Q: The target is a helix-hairpin-helix domain-containing protein from Verrucomicrobiaceae, and the binder is an antibody Fv, numbered sequentially along each chain.

Target: MIVTGESALYHRQPAEQAGPGRIDINFGSQQELESLPGIGPVLAKAIMAARPFSSVEDLVRVRGVGSTQVEKLRPLIKAGRGRRSVDLR

Starting design: VH: EVQLVQSGAEVKKPGESLRISCKGSGYTFTDYATEWVRQMPGKGLEWMGDIFSDLSLINYSPSFQGHVTISADKSISTAYLQWSSLKASDTAMYYCARQPLEGGFALDYWGQGTLVTVSS VL: DIVMTQTPLSLPVTPGEPASISCKSSQSVTLKDSDDSALTWYLQKPGQSPQLLIYWADIRASGVPDRFSGSGSGTDFTLKISRVEAEDVGVYYCQNIRNYPRTFGQGTKLEIK

Modelled complex:
């Protein structure tokens, strides 16, 4: 099921070419989430089950993720890819 | 091939109990939430709730909380929707669907539906 | 609860003509840190289960023809069909996935006139 040739898919750059990237808590795979310090398989699934997150701070909604852990994760994560930072033409 | 196969149509009387099922195949059941959606005759879709079986986490729509029970048996990749006492207003088509945990904001595969008819 | 309001509720269309369906939410379904919107569209063809059309407001699901497109942000969303075909008949639903409960719009029935 695919919709018109509006080029959102083409111009949504799935790998923005920035250097070492932050892991997206809304789009990251379970394996990517598990690479984060303190995030095991159960917690990675709990994060995925609580999606979508409106912000990085919103991770505190996940049982087992406190504000101290969010601060440690902050440089390693992001919440969603901003489409305004990518020209989706 | 990904499939969600639901149990067959039911004809019941008010006050009777019922459990209907949704068996997933062709995917790792615990990597997906399973959701239930009601469609009353001639009406639109209503979200009832979901279950994340690996987390033992169930979310209900406030409209259905206390009225139905959602459960799953992950050893047989099956989700259930259950009433302890049916009402005539429970007459509807019931769909299950899955939601990927990875990247999922969509019900990408749906069951065929289970028609439940409750009448005296 | 976020209320999803679709217009029109009934949409008779001549084959080959465009169609446009509106979905308006009572609260923003756009994420605060991004411009991504947690809004999904489905089609239920007559006698069938619903099928996914569009997720994240504007991303077509696999196998969905390119005549379908989604757009919008915040509280206002649109599904467009550039050239309606007979197989497009059915009821279109938007769904909020920003919050629980994951409410649906009331549906838009597309018919060939």
């Amino acid at each position: 099921m695919i919709v018109t040739g509006e080029s959102a898919l083409y111009h949504r750059q799935p790998a923005e070419q920035a250097g070492p990237g932050r892991i997206d808590i809304n789009f990251g795979s379970q394996q990517e989430l598990e690479s984060l310090p303190g995030i095991g398989p159960v917690l990675a699934k709990a994060i995925m089950a609580a999606r979508p997150f409106s912000s990085v701070e919103d991770l505190v909604r996940v049982r087992g993720v406190g504000s101290t852990q969010v601060e440690k994760l902050r440089p390693l994560i992001k919440a969603g890819r901003g489409r305004r930072s990518v020209d989706l033409r | 091939e990904v499939q969600l196969v639901q149990s067959g149509a039911e004809v019941k009387k008010p006050g009777e109990s019922l459990r209907i099922s949704c068996k997933g195949s062709g995917y790792t059941f615990t990597d997906y939430a399973t959701e239930w959606v009601r469609q009353m005759p001639g009406k639109g879709l209503e979200w009832m709730g979901d279950i994340f079986s690996d987390l033992s986490l169930i979310n209900y729509s406030p409209s259905f909380q206390g009225h139905v029970t959602i459960s799953a048996d992950k050893s047989i990749s099956t989700a259930y929707l259950q009433w302890s006492s049916l009402k005539a207003s429970d007459t509807a088509m019931y769909y299950c669907a899955r939601q990927p945990l990875e990247g999922g904001f969509a019900l990408d595969y749906w069951g065929q539906g289970t028609l439940v008819t409750v009448s005296s | 609860d976020i209320v999803m309001t679709q217009t029109p509720l009934s949409l008779p269309v001549t084959p080959g003509e465009p169609a446009s369906i509106s979905c308006k939410s009572s609260q923003s379904v756009t994420l605060k840190d991004s411009d991504d919107s947690a809004l999904t569209w489905y089609l239920q063809k007559p006698g069938q289960s619903p099928q996914l059309l569009i997720y994240w407001a504007d991303i077509r699901a696999s196998g969905v023809p390119d005549r379908f497109s989604g757009s919008g942000s915040g509280t206002d969303f649109t599904l467009k069909i550039s050239r309606v075909e007979a197989e497009d008949v059915g009821v279109y639903y938007c769904q909020n996935i920003r919050n629980y409960p994951r409410t649906f719009g009331q549906g838009t029935k597309l018919e060939i006139k």

How does the antibody sit?

A: All structures and binding effects here are computed from modelled interfaces, with nothing measured. VH covers a target helix: D31 and D54 form salt bridges with K45, while F52, L55 and L101 lie against the stretch from K45 to A49. VH F105 rests on target N26, R51 and P52. In VL, K32 and D33 pair backbone to backbone with target S54, and S34 and D36 reach target G80 and R81. Residues given without VH or VL belong to the target.

Q: The first variant combines VH Q99->R, VH Y109->Q and VL S62->N. None of the old residues touches the target steadily. What happens?

A: The combination is predicted to be helpful and becomes the working design. The new residues make no steady contact either, but the pose shifts and VH E102 now meets M48. The effect may be indirect, and no single swap can claim it.

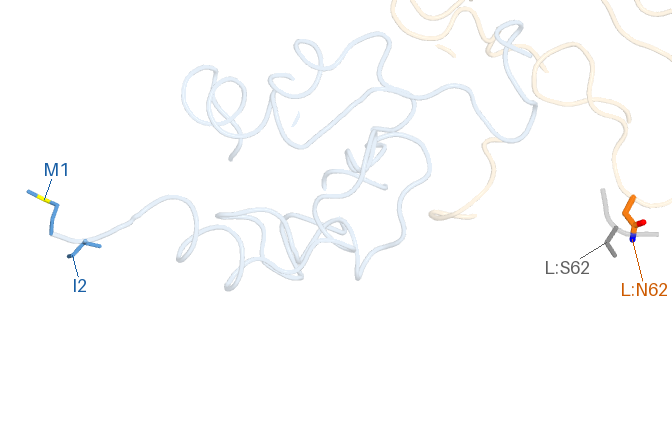
VL S62->N is shown near target M1 and I2, with the old side chain gray, the new one orange and the target blue. Each close-up shows one of several predicted models, with close polar atoms joined by dashes; the description keeps to bonds found in a majority of the models.

Q: Next come VH L101->I and VL R102->I. The leucine lies on M48 and A49, and both old residues hydrogen-bond to R51, the leucine through its own backbone.

A: This pair is predicted to be very harmful and is dropped. The antibody no longer settles into a reliable pose, so neither the new contacts nor each swap's share can be judged.

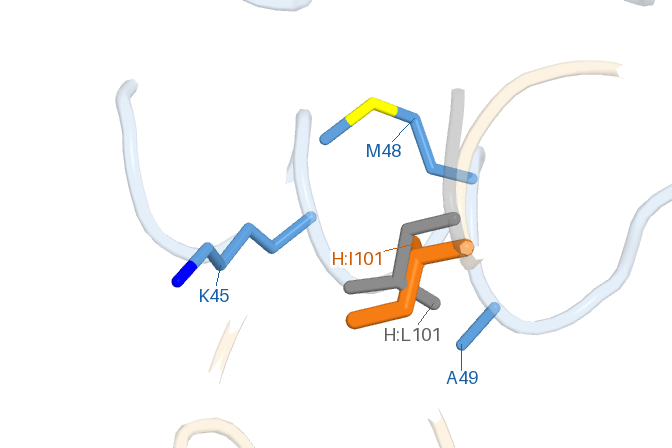
VH L101->I is overlaid on the earlier pose, beside target K45, M48 and A49.

Q: What about VH G103->E with VL W56->L? The glycine has no steady contact, and the tryptophan rests on F27.

A: They are predicted to be harmless, with no real gain, so the working design stays. In a shifted pose, VH E103 touches L9 and forms a salt bridge with R83, while VL L56 still meets F27. The backbone hydrogen bond to R51 passes from VH L101 to VH E102. An added salt bridge need not improve the whole interface.

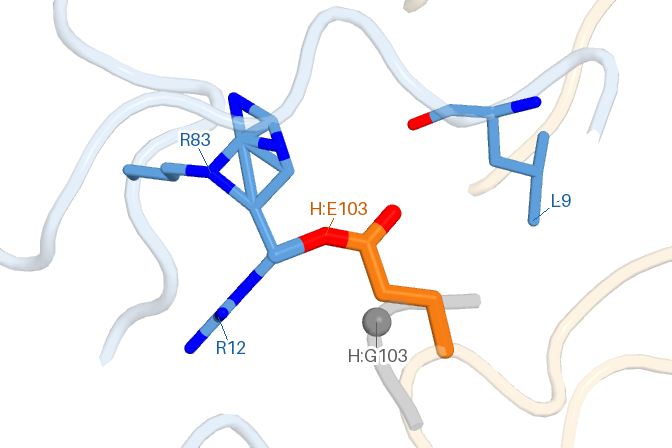
VH G103->E appears with target L9, R12 and R83, the old binder overlaid on the new pose.

Q: And VH F52->S with VL R98->E? The phenylalanine sits on A49, and the arginine now only grazes P52 and S54.

A: The variant is predicted to be strongly harmful and is set aside. VH S52 has no steady contact, and VL E98 only brushes P52, S54 and R61. VH R99 and VL Y100 gain hydrogen bonds to the A49 backbone, but VH E102 loses its bond to Q30. Removing the ring from A49 is a plausible cost, though the charge reversal could also matter.

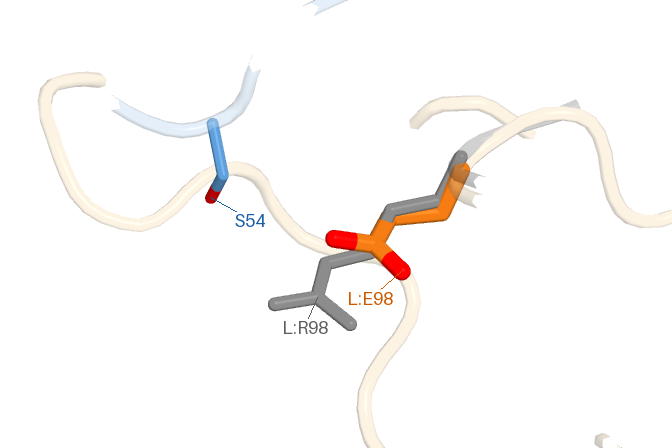
VL R98->E is shown by target S54, with the old binder placed on the new pose.

Q: VH A33->P changes a CDR-H1 residue with no steady target contact. How does it fare?

A: Proline is predicted to be helpful and joins the working design. It makes no steady contact itself, yet VH L57 reaches A46 and VH R99 hydrogen-bonds to the A49 backbone. VH E102 lets go of S29 and Q30, and VL L31 of P52. Proline restricts the backbone, so it may hold neighboring loops in a useful shape.

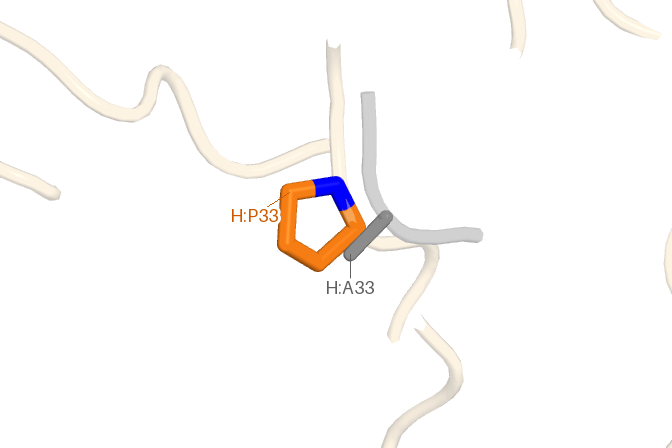
VH A33->P is shown with no target residue near enough to draw.

Q: Now take VH E102->M, VL S34->L and VL Y55->G. The glutamate touches M48, the serine skims G80 and R81, and the framework tyrosine has no steady contact.

A: Together they are predicted to be harmful and are not kept. VH M102 lies on S29 and M48, VL L34 covers G80 and R81, and VL G55 just reaches L88. However, VH L57 leaves A46 and VL D33 loses its hydrogen bond to the V56 backbone. Those losses, or removing a large framework side chain, may outweigh the added packing.

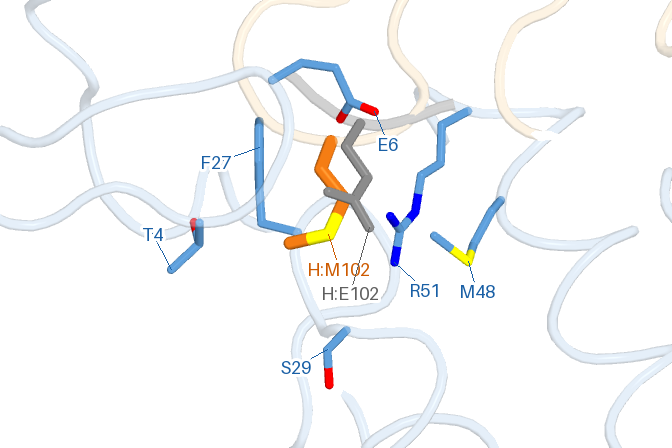
VH E102->M is drawn among target T4, E6, F27, S29, M48 and R51.

Q: What of VL L31->F, VL R60->N and VL I97->F? The leucine rests on S54, the arginine has no steady contact, and the isoleucine lightly touches P52.

A: These are predicted to be very harmful, and the working design stands. VL F31 reaches N26, P52 and G80, while VL N60 stays clear and VL F97 only skims P52. VL K32 loses its packing and backbone pairing with S54, and VH D54 stops packing against K45. Extra bulk may displace CDR-L1, although the swaps cannot be separated here.

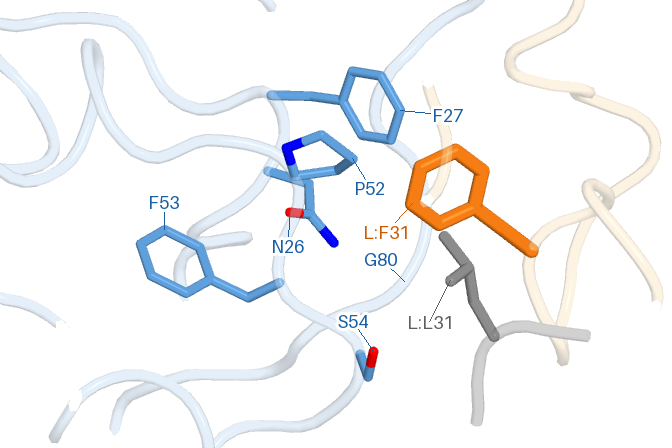
VL L31->F is shown with target N26, F27, P52, F53, S54 and G80.

Q: Suppose VH F52->N is the only swap. In the working design, that ring lies against K45 and A49.

A: It is predicted to be severely harmful, so phenylalanine stays. Asparagine touches only A49, the pose moves, and VH L57 and VH R99 lose their holds on A46 and A49. The alanine and the hydrocarbon stem of K45 probably suit a nonpolar ring better than a small amide.

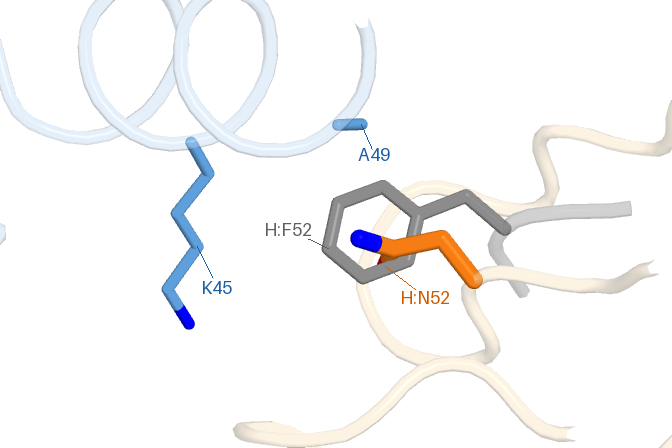
VH F52->N is shown beside target K45 and A49.

Q: And VH L101->N, where leucine covers M48 and A49 and its backbone bonds to R51?

A: The swap is predicted to be harmful and is left out. Asparagine keeps M48 and the backbone bond but gives up A49. VH D54 also stops packing on K45, and new contacts elsewhere, including VH P33 on A49, do not compensate. Leucine's shape and nonpolar character likely fit this patch better.

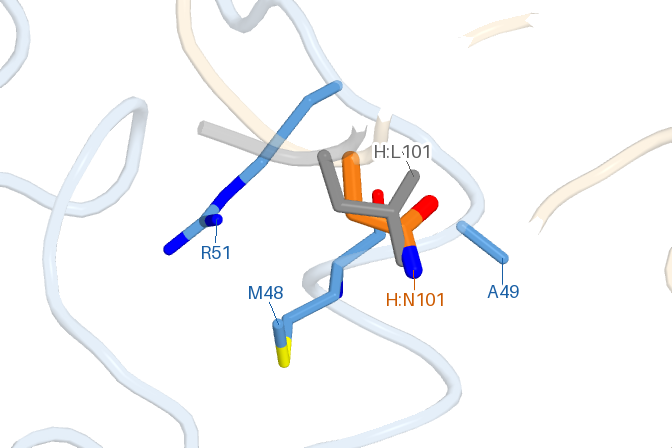
VH L101->N appears with target M48, A49 and R51.

Q: What does VL L31->F do alone, replacing the leucine on S54?

A: By itself it is predicted to be harmful, and leucine remains. The ring touches both P52 and S54, but VL K32 no longer packs against S54. That neighbor suffers in both phenylalanine variants, which suggests the ring crowds the loop.

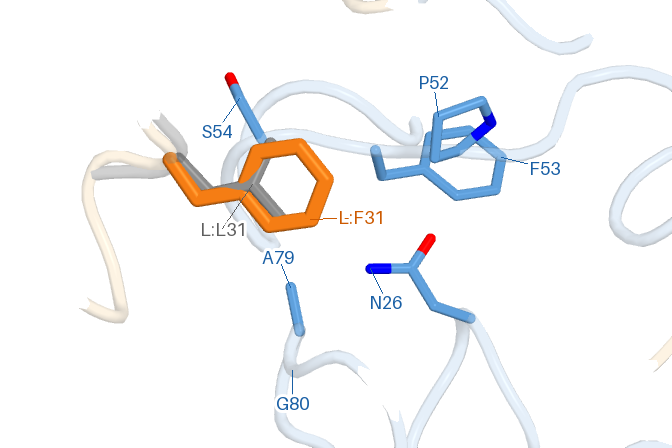
VL L31->F is shown with target N26, P52, F53, S54, A79 and G80, the old binder overlaid on the new pose.

Q: Another variant pairs VH E102->R with VL A38->V. The glutamate lies on M48, and the alanine scarcely reaches P52.

A: This pairing is predicted to be helpful, and both swaps enter the working design. The pose shifts, and VH R102 lies along S29 and M48 and hydrogen-bonds to the F27 backbone, despite the like charge of nearby R51. VL V38 packs against P52, and VL W56 against R81. These gains seem to outweigh lost contacts from VH L57, VH R99 and VH F105.

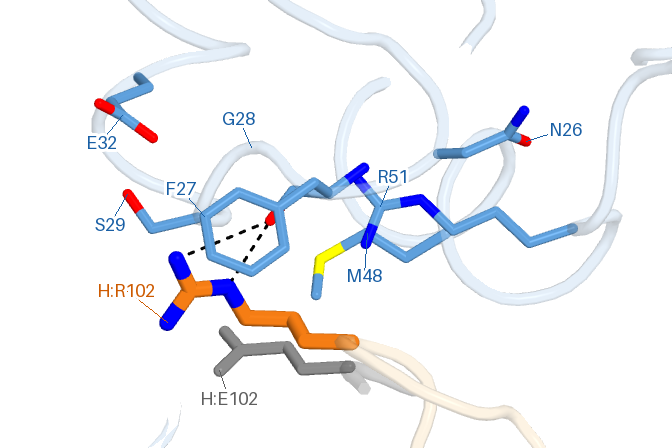
VH E102->R is drawn among target N26, F27, G28, S29, E32, M48 and R51.

Q: How about VH L57->G and VL R102->Q? The leucine now just grazes A49, and this arginine brushes R51 and P52.

A: They are predicted to be very harmful and are discarded. Neither new residue holds a steady contact, the pose shifts, and VL K32 loses a hydrogen bond to S54. Such light original contacts hardly explain the size of the drop, so one or both residues may support loop structure.

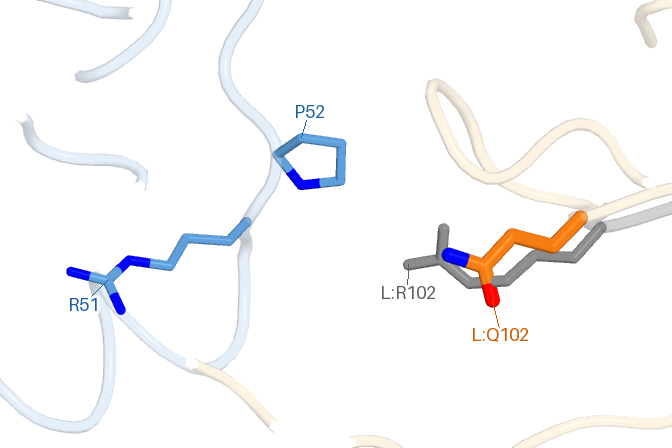
VL R102->Q is shown near target R51 and P52.

Q: VL D36->N removes the charge from an aspartate that packs against R81 and forms a salt bridge with it. What follows?

A: The change is predicted to be harmful, so aspartate is retained. Asparagine still touches R81 and hydrogen-bonds to it, and other VL residues gain contacts. Since the side chains are nearly the same shape, the negative charge is probably what counts.

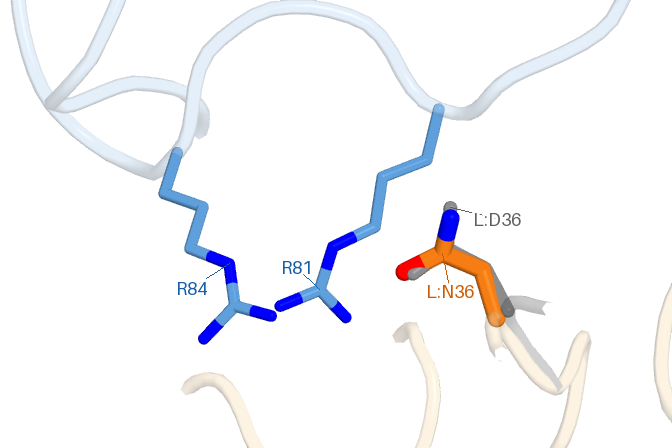
VL D36->N appears with target R81 and R84, the old binder placed on the new pose.

Q: What if VH R102->E restores the glutamate while VL V38 stays? The arginine touches S29 and M48 and bonds to the F27 backbone.

A: Reverting is predicted to be harmful, so arginine stays. In a shifted pose, glutamate still meets S29 and M48, but bonds to the Q30 backbone instead. This isolates a benefit from arginine, perhaps through its reach to F27, even though charge alone would favor glutamate near R51.

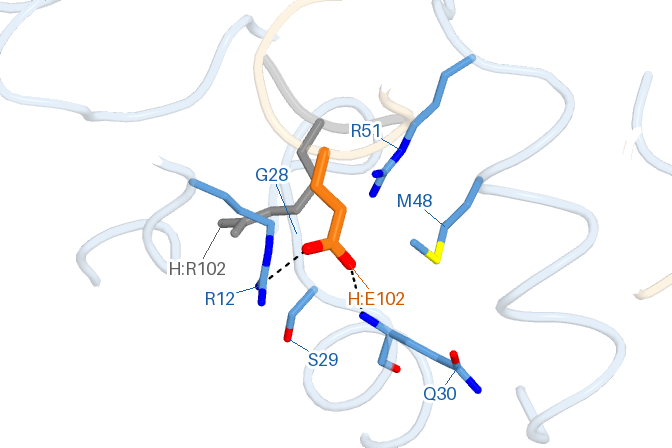
VH R102->E is shown with target R12, G28, S29, Q30, M48 and R51, the old binder overlaid on the new pose.

Q: And VH R102->Y, replacing those same contacts with F27, S29 and M48?

A: Tyrosine is also predicted to be harmful and is not adopted. The pose changes, and the ring meets L88 instead, while VL W56 picks up F27. A rigid ring apparently cannot follow the flexible arginine's path.

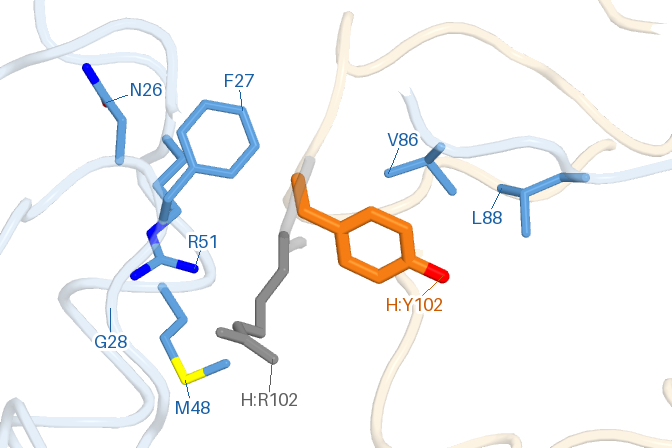
VH R102->Y is drawn with target N26, F27, G28, M48, R51, V86 and L88.

Q: VH F105->T replaces the ring resting on N26, R51 and P52. What is the result?

A: The variant is predicted to be harmful, leaving the working design as it is. Threonine reaches only P52, and VH R102 loses S29 as the pose shifts. New hydrogen bonds from VH R99 to the A49 and R51 backbones do not make up for it. A broad side chain seems necessary to span these loops.

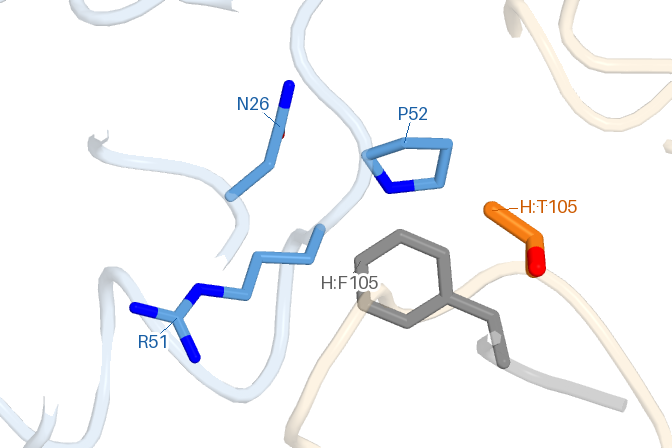
VH F105->T is shown beside target N26, R51 and P52.

Q: Consider VH F52->W, VL Y55->P and VL R102->K. The phenylalanine sits on A49, the tyrosine skims S85, and the arginine grazes R51 and P52.

A: This set is predicted to be highly harmful and is dropped. VH W52 spreads over K45, M48 and A49, VL P55 meets V86, and VL K102 has no steady contact. The pose shifts, bringing salt bridges from VL D36 and VL D58 to R84, but VH L101 leaves A49. Tryptophan may crowd that leucine, though the framework proline or the lost arginine could equally be responsible.

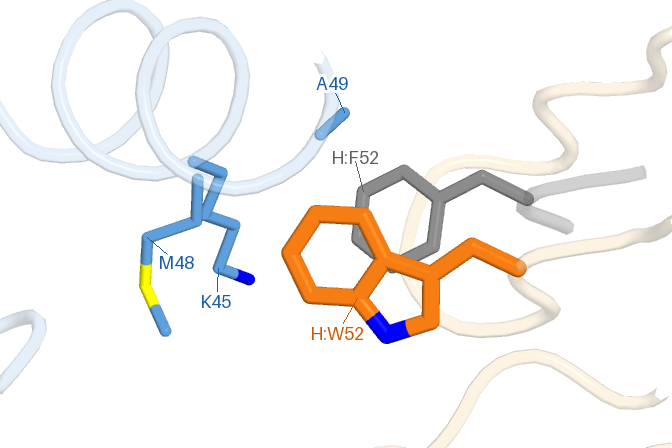
VH F52->W appears with target K45, M48 and A49.

Q: Which design comes out best overall?

A: It carries VH A33->P, Q99->R, E102->R and Y109->Q, with VL A38->V and S62->N. It is predicted to bind far better than the start, with moderate confidence in the modelled interface.

Final design: VH: EVQLVQSGAEVKKPGESLRISCKGSGYTFTDYPTEWVRQMPGKGLEWMGDIFSDLSLINYSPSFQGHVTISADKSISTAYLQWSSLKASDTAMYYCARRPLRGGFALDQWGQGTLVTVSS VL: DIVMTQTPLSLPVTPGEPASISCKSSQSVTLKDSDDSVLTWYLQKPGQSPQLLIYWADIRANGVPDRFSGSGSGTDFTLKISRVEAEDVGVYYCQNIRNYPRTFGQGTKLEIK

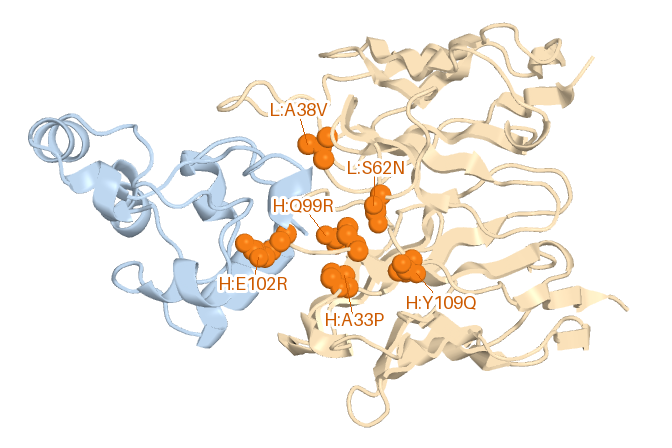
The whole final complex shows the target in pale blue, the binder in pale orange and the changed side chains as orange spheres.

Q: What does this target want from a binder?

A: The predictions favor nonpolar cover on the K45 to A49 helix from VH F52, L55 and L101, with VH D54 pairing with K45. They favor a broad ring at VH 105 over N26, R51 and P52, arginine at VH 102 reaching the F27 backbone, and proline at VH 33 behind the interface. In VL, they favor leucine at 31, intact backbone pairing of K32 and D33 with S54, and a negative charge at 36 facing R81. VL V38 fits against P52, though its own contribution is not isolated.

The predictions argue against small polar residues at VH 52, 101 and 105, a ring at VL 31, and a neutral amide at VL 36. Replacing VL R102 also looks risky: every variant doing so fares much worse, though always alongside other swaps. Extra contacts tend not to pay when they disturb the hold on the helix or on S54.